The target is a bacterial protein containing an ArsR-type helix-turn-helix domain, a fold common among DNA-binding regulators.

Target sequence: MRRVVHPSVDQISLAGVLSALGDPIRLEIVKVLSDGQEHVQPDFVVPVGQSTLSHHMKTLRGAGVVFSRPEGTRCFVSLRAELEQLFPGLLDVVLRSTRPSAAERA

The starting design is a 73-residue minibinder: MVEIELVDIFRDGDDTYVEVYLPEYDATMIVTFYEGSSEPYEYSQYSPDESALEDLDIEEVIKQVFELVKAAQ

Predicted structure:
Amino acid sequence: MRRVVHPSVDQISLAGVLSALGDPIRLEIVKVLSDGQEHVQPDFVVPVGQSTLSHHMKTLRGAGVVFSRPEGTRCFVSLRAELEQLFPGLLDVVLRSTRPSAAERA
Amino acid sequence: MVEIELVDIFRDGDDTYVEVYLPEYDATMIVTFYEGSSEPYEYSQYSPDESALEDLDIEEVIKQVFELVKAAQ
């Protein structure tokens, strides 16, 4: 658990990023992370359990979309900074094209 | 022996994602097992009152979770 594996910048591809974003749960995760802050898994209000959410997090991490930072027994998740550098404006367009989340409707 | 409630299991290939609840600690623990990896598992834990976690034996809990997952197969 102490070391979390992230792809190198050379391994991040547009196709991989778009594939990782092609899921409603993963889009909701990215919407929450778009506030620019770190979050823990229980922060995400999605209609799946924590085990399924962990799978989604690993998918996003493996594509280079999110960064996971372990600290003590917790794990903090944020948007990977290199994503905007590699694909300027991509997330903005994707997120503007999604339906409002449950948190946004409240 | 810690009381553990198995909440959910999600299997994807060689990876197993597990959510458990530890009622004595009011804690959620999230464990992922990686078959055949040099890093055989990941975990994190969360509780509204983190002071409740100070005497938790993580390695023992991971062992118990692994056995629960095997029994659920």
């Amino acid at each position: 658990m102490r070391r979390v594996v992230h792809p190198s910048v050379d391994q991040i591809s547009l196709a991989g990023v778009l594939s990782a974003l092609g899921d409603p749960i993963r889009l909701e995760i990215v919407k929450v992370l778009s506030d620019g802050q770190e979050h823990v898994q229980p922060d995400f209000v999605v209609p799946v359990g924590q085990s399924t959410l962990s799978h989604h997090m690993k998918t996003l991490r493996g594509a280079g979309v999110v960064f996971s930072r372990p600290e003590g027994t917790r794990c903090f998740v944020s948007l990977r900074a290199e994503l905007e550098q590699l694909f300027p404006g991509l997330l903005d367009v994707v997120l503007r094209s999604t339906r409002p989340s449950a948190a946004e409707r409240a | 022996m810690v009381e553990i409630e198995l909440v959910d299991i999600f299997r994807d290939g060689d990876d197993t994602y597990v959510e458990v609840y530890l009622p004595e600690y009011d804690a959620t623990m999230i464990v992922t097992f990686y078959e055949g990896s040099s890093e055989p598992y990941e975990y994190s834990q969360y509780s509204p009152d983190e002071s409740a976690l100070e005497d938790l034996d993580i390695e023992e809990v991971i062992k118990q979770v692994f056995e629960l997952v095997k029994a659920a197969q």

The site on the target includes a helical surface formed by Gln50, Ser51, Thr52, Ser54, His55, Lys58 and Arg61. It also takes in the N-terminal loop from Met1 to Val4, the stretch from Val40 to Pro42, and a loop and strand from Gly72 to Cys75.

All structures and outcomes here are model predictions rather than experimental measurements. Each round edits the binder and compares the result with the baseline, the best design so far.

## Round 1: Asp8→Pro

Problem: What does Asp8→Pro do in the binder's first strand?

Solution: It is predicted to weaken binding. Asp8 sits against target Ser51 and hydrogen-bonds to it, whereas the proline variant cannot be placed reliably. Proline lacks the carboxylate and fits poorly in most strands, so either effect may contribute.

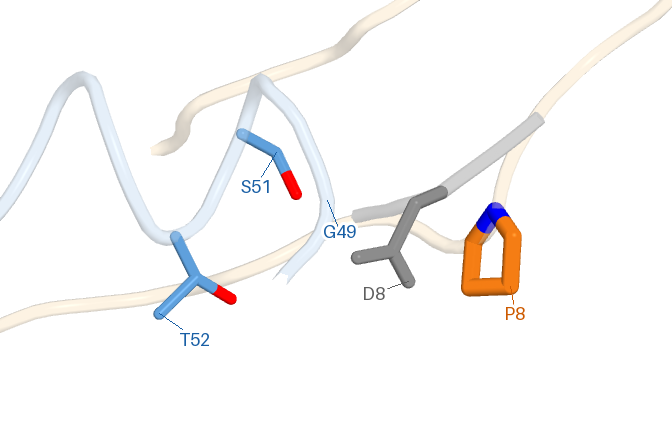
Asp8→Pro is overlaid on the earlier pose, with the old side chain gray, the new one orange, and target Gly49, Ser51 and Thr52 blue. Dashes in these pictures mark polar contacts in a single prediction; the discussion ignores those that don't recur across predictions.

## Round 2: Phe10→Trp

Problem: How does a larger ring, Phe10→Trp, fare on the same strand?

Solution: Expected affinity drops sharply. Phe10 rests against target Ser51, Thr52 and His55, and with tryptophan the model finds no convincing arrangement. The double ring is perhaps too bulky for this part of the helix.

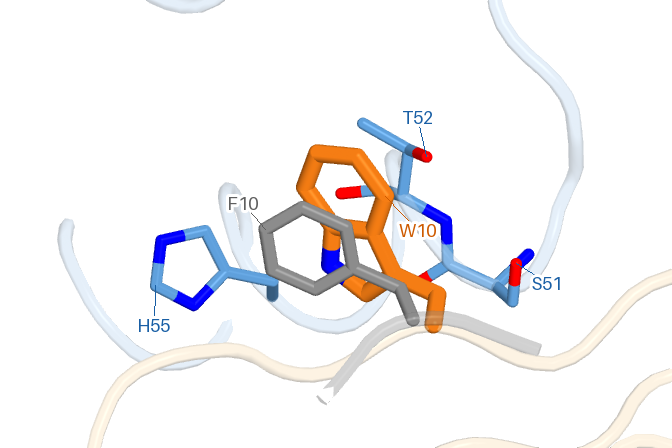
Phe10→Trp is overlaid on the earlier pose beside target Ser51, Thr52 and His55.

## Round 3: Tyr17→Ser

Problem: What follows from Tyr17→Ser in the second strand?

Solution: By the model, the variant is less likely to bind. Tyr17 lies across target Ser51, Ser54, His55 and Lys58, while the serine variant's placement is uncertain. Serine keeps a hydroxyl but is probably too small to cover that surface.

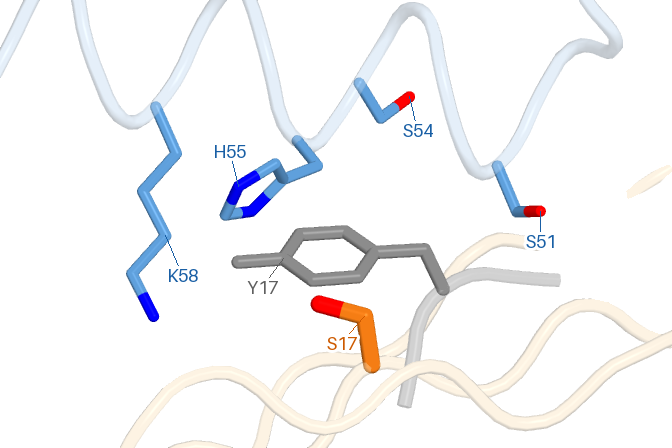
Tyr17→Ser is shown with target Ser51, Ser54, His55 and Lys58.

## Round 4: Asp15→Pro

Problem: How does the second strand respond to Asp15→Pro?

Solution: The edit is expected to reduce affinity, so the starting design remains the baseline. Asp15 forms a salt bridge with target Lys58, and the variant yields no dependable complex. Proline cannot pair with that charge, and it may also distort the strand because it has no backbone NH.

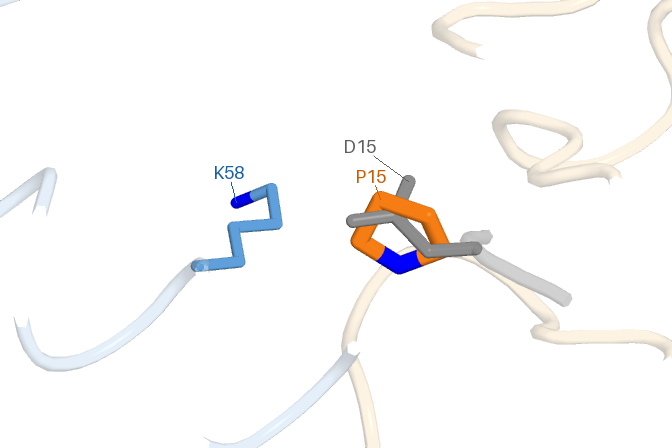
Asp15→Pro appears beside target Lys58.

## Round 5: Ile30→Leu

Problem: What happens when Ile30→Leu swaps one isomer for another in the third strand?

Solution: Binding is predicted to strengthen greatly, and Leu30 enters the baseline. Ile30 touches target Gln41 and Gln50, while leucine keeps only Gln41. Elsewhere, the backbone of binder Phe10 gains a hydrogen bond to target Ser51, and binder Pro40 and Tyr41 settle against target Arg3 and Met1, respectively. The salt bridge from binder Asp15 to target Lys58 disappears. Moving the side chain's branch away from the backbone may let the whole sheet sit more comfortably.

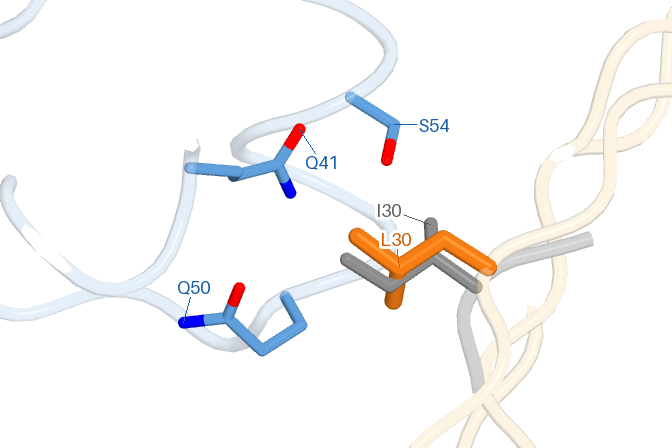
Ile30→Leu is shown with target Gln41, Gln50 and Ser54.

## Round 6: Tyr17→Glu

Problem: What comes of placing an acid in the second strand with Tyr17→Glu?

Solution: The model rates this variant much less likely to bind. The ring that spans the target helix from Ser51 to Lys58 is gone, and no clear binding mode emerges. Glutamate could in principle pair with target Lys58, but this result and the serine one suggest that broad packing matters more.

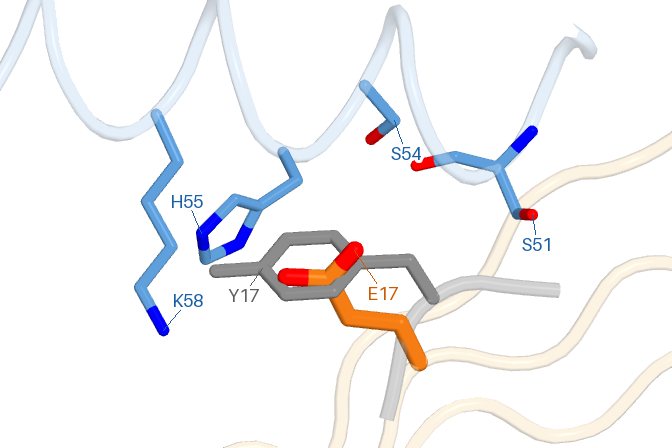
Target Ser51, Ser54, His55 and Lys58 are drawn around Tyr17→Glu.

## Round 7: Phe10→Thr

Problem: How does a small polar residue, Phe10→Thr, compare in the first strand?

Solution: Predicted binding is essentially unchanged, and the baseline keeps Phe10. Threonine preserves the backbone hydrogen bond to target Ser51 and still touches Ser51, Thr52 and His55. It adds hydrogen bonds to target Ser51 and Thr52, while binder Tyr34 gains one to target Arg61. Polar contacts with this hydroxyl-rich patch plausibly make up for the missing ring.

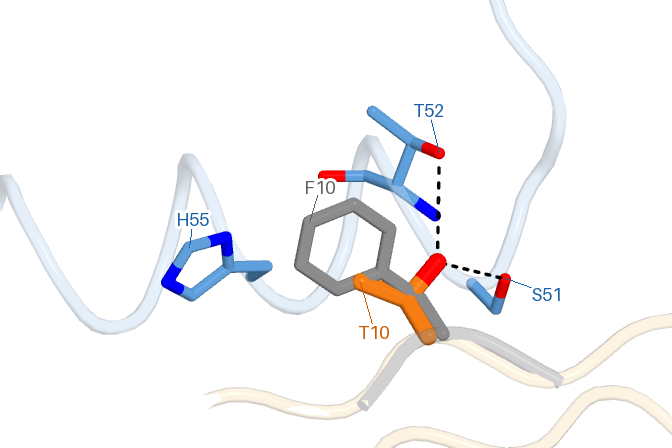
Phe10→Thr is shown with target Ser51, Thr52 and His55.

## Round 8: Glu42→Gln

Problem: What is the effect of Glu42→Gln, which turns a fourth-strand acid into an amide?

Solution: A large loss of affinity is expected. Glu42 touches target Val4 and forms a salt bridge with target Arg61, whereas glutamine hydrogen-bonds to the backbone of target Arg3. Other contacts shift too: binder Asp15 regains its salt bridge, but binder Phe10 loses its backbone hydrogen bond and Tyr34 and Pro40 lose their packing. Since the two side chains are similar in size, the missing charge is the likely cause.

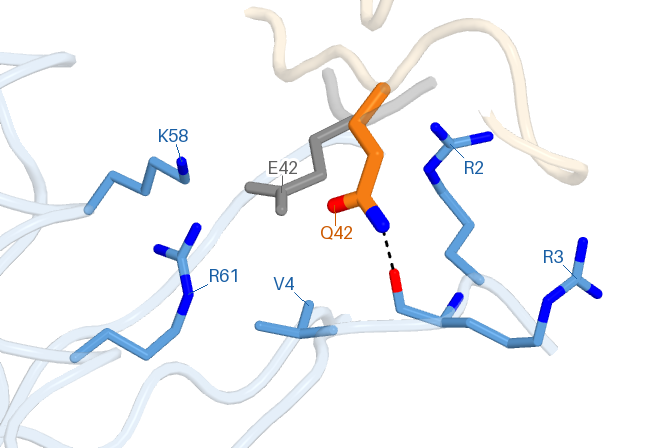
Glu42→Gln appears with target Arg2, Arg3, Val4, Lys58 and Arg61.

## Round 9: Tyr17→Phe and Ser44→Tyr

Problem: How do Tyr17→Phe in the second strand and Ser44→Tyr in the fourth fare together?

Solution: The pair is predicted to weaken binding severely. Phe17 meets the same helix residues as Tyr17. Ser44 touches target Arg74, and Tyr44 also reaches target Arg2, Thr73 and Cys75. Among other shifts, binder Tyr41 loses its backbone hydrogen bond with target Met1, and binder Pro40 leaves target Arg3. The bulky Tyr44 may displace the target's N-terminal loop, but its effect cannot be separated from the loss of the Tyr17 hydroxyl.

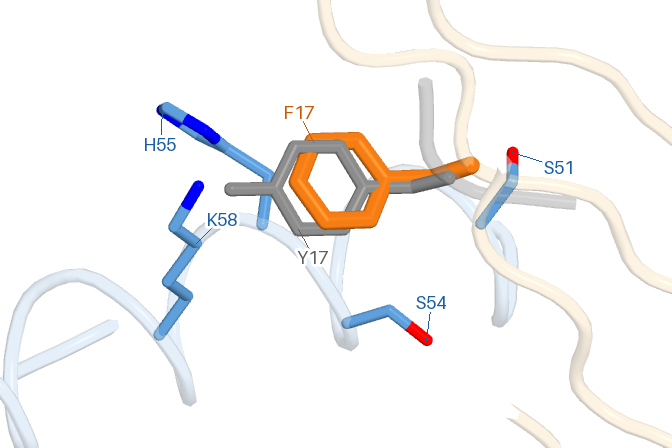
Tyr17→Phe is shown with target Ser51, Ser54, His55 and Lys58.

## Round 10: Ser44→Ile

Problem: What does Ser44→Ile do on its own in the fourth strand?

Solution: Binding becomes far less likely, by the model. Serine fits against target Arg74, but the isoleucine variant has no trustworthy placement. Both larger residues tried here occur in poorly ranked designs, which suggests that space is limited.

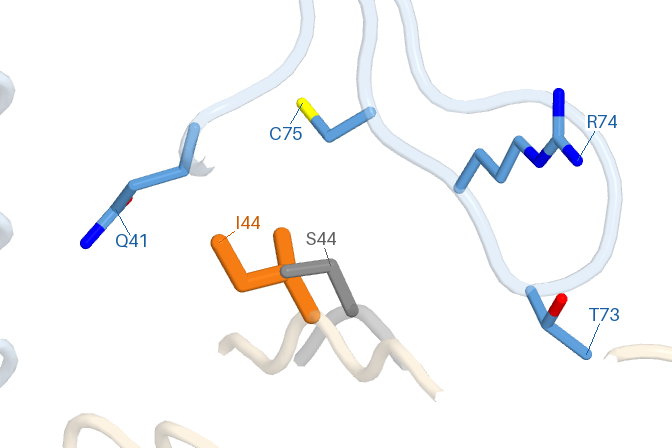
Ser44→Ile appears with target Gln41, Thr73, Arg74 and Cys75.

## Round 11: Phe10→Thr and Tyr17→Leu

Problem: What happens when Phe10→Thr and Tyr17→Leu replace rings on the first two strands?

Solution: Together they are expected to reduce affinity greatly. Both original rings lie against target Ser51 and His55, and without them the model cannot settle on a complex. Threonine alone makes little difference in round 7, so leucine is the likelier cause, perhaps because it cannot match tyrosine's flat surface and reach. An effect of the combination remains possible.

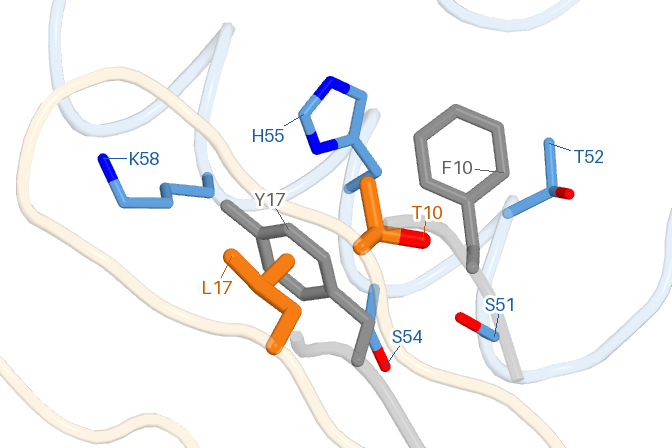
Phe10→Thr and Tyr17→Leu are shown with target Ser51, Thr52, Ser54, His55 and Lys58.

## Round 12: Asp8→Asn and Glu19→Ser

Problem: How does the design respond when Asp8→Asn and Glu19→Ser neutralize acids on the first two strands?

Solution: Predicted binding is much weaker. In the baseline, Asp8 hydrogen-bonds to target Ser51 and Glu19 leans on target Gln50, while the variant's contacts are too uncertain to read. Asparagine may accept that hydrogen bond less well, or serine may be too short to reach the glutamine. Neither edit is tested alone.

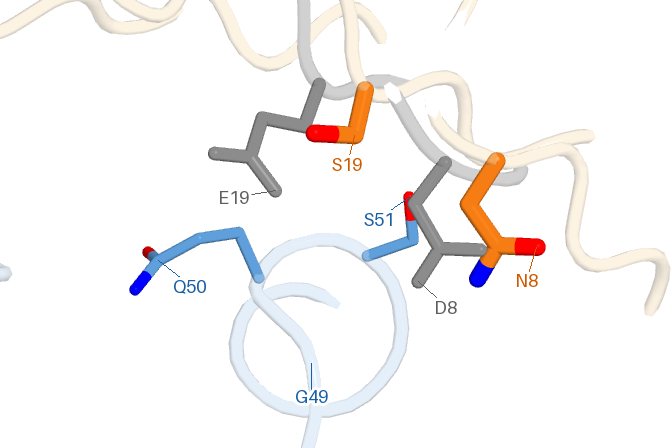
Asp8→Asn and Glu19→Ser appear with target Gly49, Gln50 and Ser51.

## Round 13: Glu19→His

Problem: What does Glu19→His do in the second strand?

Solution: It is expected to enhance affinity, and His19 joins Leu30 in the baseline. Both glutamate and histidine rest against target Gln50, so the contacts do not explain the gain. The flat imidazole ring may simply suit glutamine's amide better.

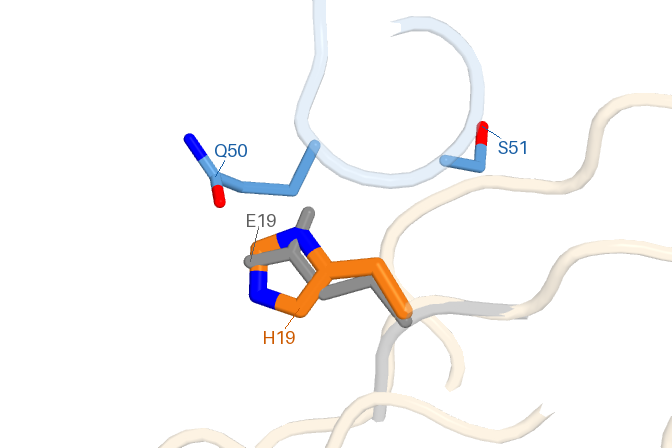
Glu19→His is shown beside target Gln50 and Ser51.

## Round 14: Glu35→Gln and Gln45→Ala

Problem: What results from combining Glu35→Gln in a loop with Gln45→Ala in the fourth strand?

Solution: The model finds this design more likely to bind, and both edits are carried forward. Glu35 only grazes target Arg3, and Gln35 has no persistent partner. Ala45 gives up glutamine's packing against target Thr73, but keeps the backbone pairing and adds a hydrogen bond from its own backbone to that residue. Binder Leu53 now touches Thr73 as well. A smaller side chain may allow a closer fit, although neither edit can be credited separately.

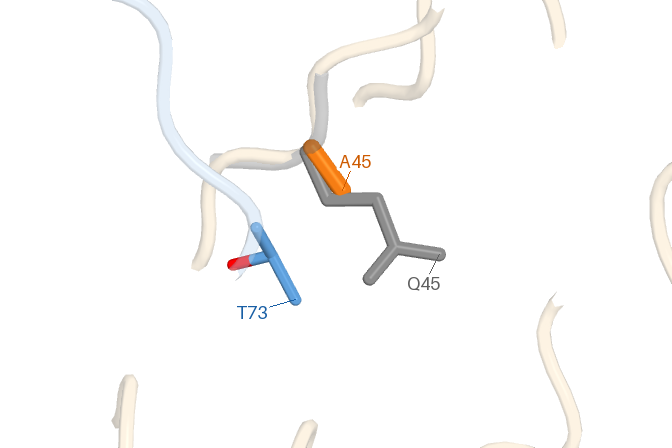
Gln45→Ala appears next to target Thr73.

## Round 15: Val31→Ala and Lys70→Glu

Problem: How do Val31→Ala in the third strand and Lys70→Glu in the second helix affect the design?

Solution: They are predicted to weaken binding and are not kept. Neither position has a lasting contact with the target before or after. Even so, binder Glu39 gains a salt bridge to target Arg3, binder Pro40 loses contact with that arginine, and binder Tyr41 changes its hydrogen bonding to target Met1 and leaves target Arg2. The cause is presumably indirect, perhaps altered packing or charge within the binder.

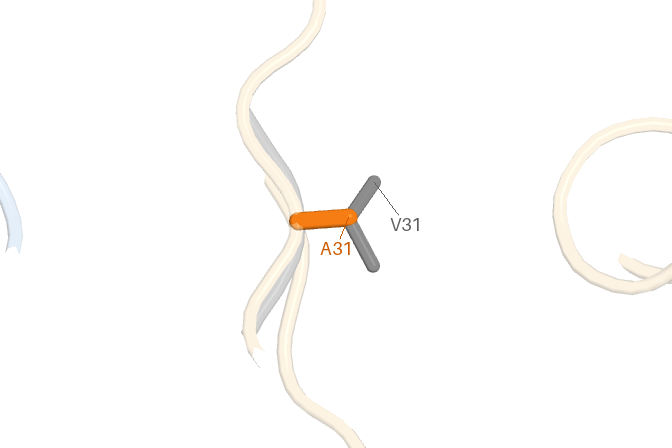
Val31→Ala is shown with no target residue near enough to draw.

## Round 16: Asp12→His

Problem: What follows from Asp12→His in the first strand?

Solution: Expected affinity stays about level, and the baseline retains Asp12. Aspartate touches target His55 and hydrogen-bonds to it, while histidine keeps only the packing. Binder Tyr17 gains a hydrogen bond to that same target residue, and binder Ala45 loses its added bond to target Thr73. These changes may roughly cancel.

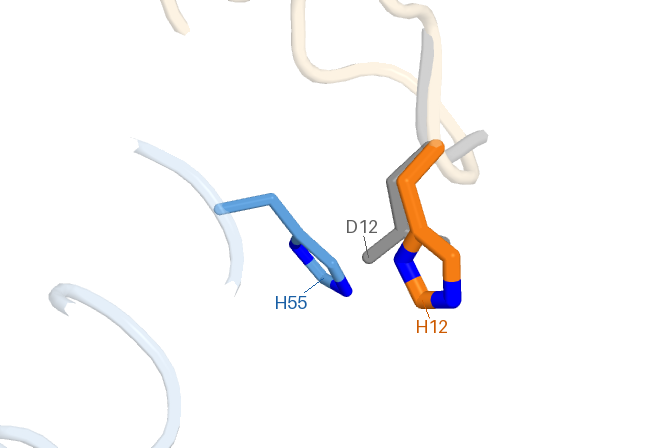
Asp12→His is shown beside target His55.

## The best design and what the target favors

The best design in the series comes from round 14 and carries Glu19→His, Ile30→Leu, Glu35→Gln and Gln45→Ala. It is predicted to bind far more strongly than the start, and its interface is modelled with confidence.

Final sequence: MVEIELVDIFRDGDDTYVHVYLPEYDATMLVTFYQGSSEPYEYSAYSPDESALEDLDIEEVIKQVFELVKAAQ

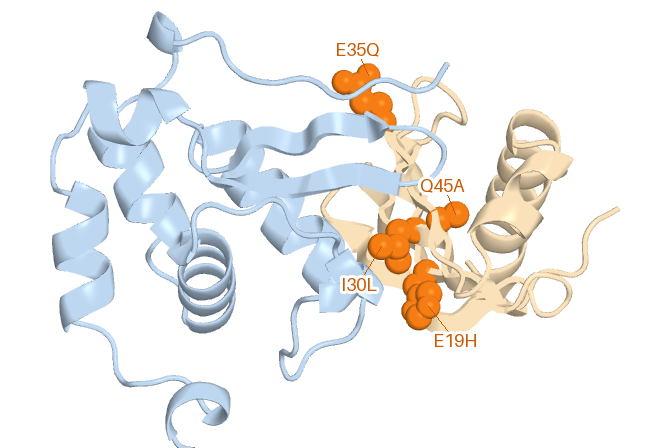
The whole final complex has the target in pale blue and the binder in pale orange, with side chains that differ from the start as orange spheres.

Along the target helix, the predictions favor tyrosine at binder position 17 to span Ser51 to Lys58, and an acid at position 42 to pair with target Arg61. They prefer leucine to isoleucine at position 30, near target Gln41 and Gln50, and histidine to glutamate at position 19. Aspartate at position 8 supplies a hydrogen bond to target Ser51. There is some freedom at position 10, which accepts phenylalanine or threonine, and at position 12, which accepts aspartate or histidine.

On the fourth strand, the favored design has small residues, Ser44 and Ala45, against target Thr73 to Cys75, though alanine is tested only alongside Gln35. Binder Tyr41 pairs with the backbone of the target's N-terminal loop, binder Tyr46 lies against target Val40, Pro42 and Arg74, and binder Glu50 forms a salt bridge with that arginine. These three positions are never edited, so their preferences remain open.

The predictions argue against proline at binder strand positions 8 and 15, tryptophan at 10, a nonaromatic residue at 17, a neutral amide at 42 and bulk at 44.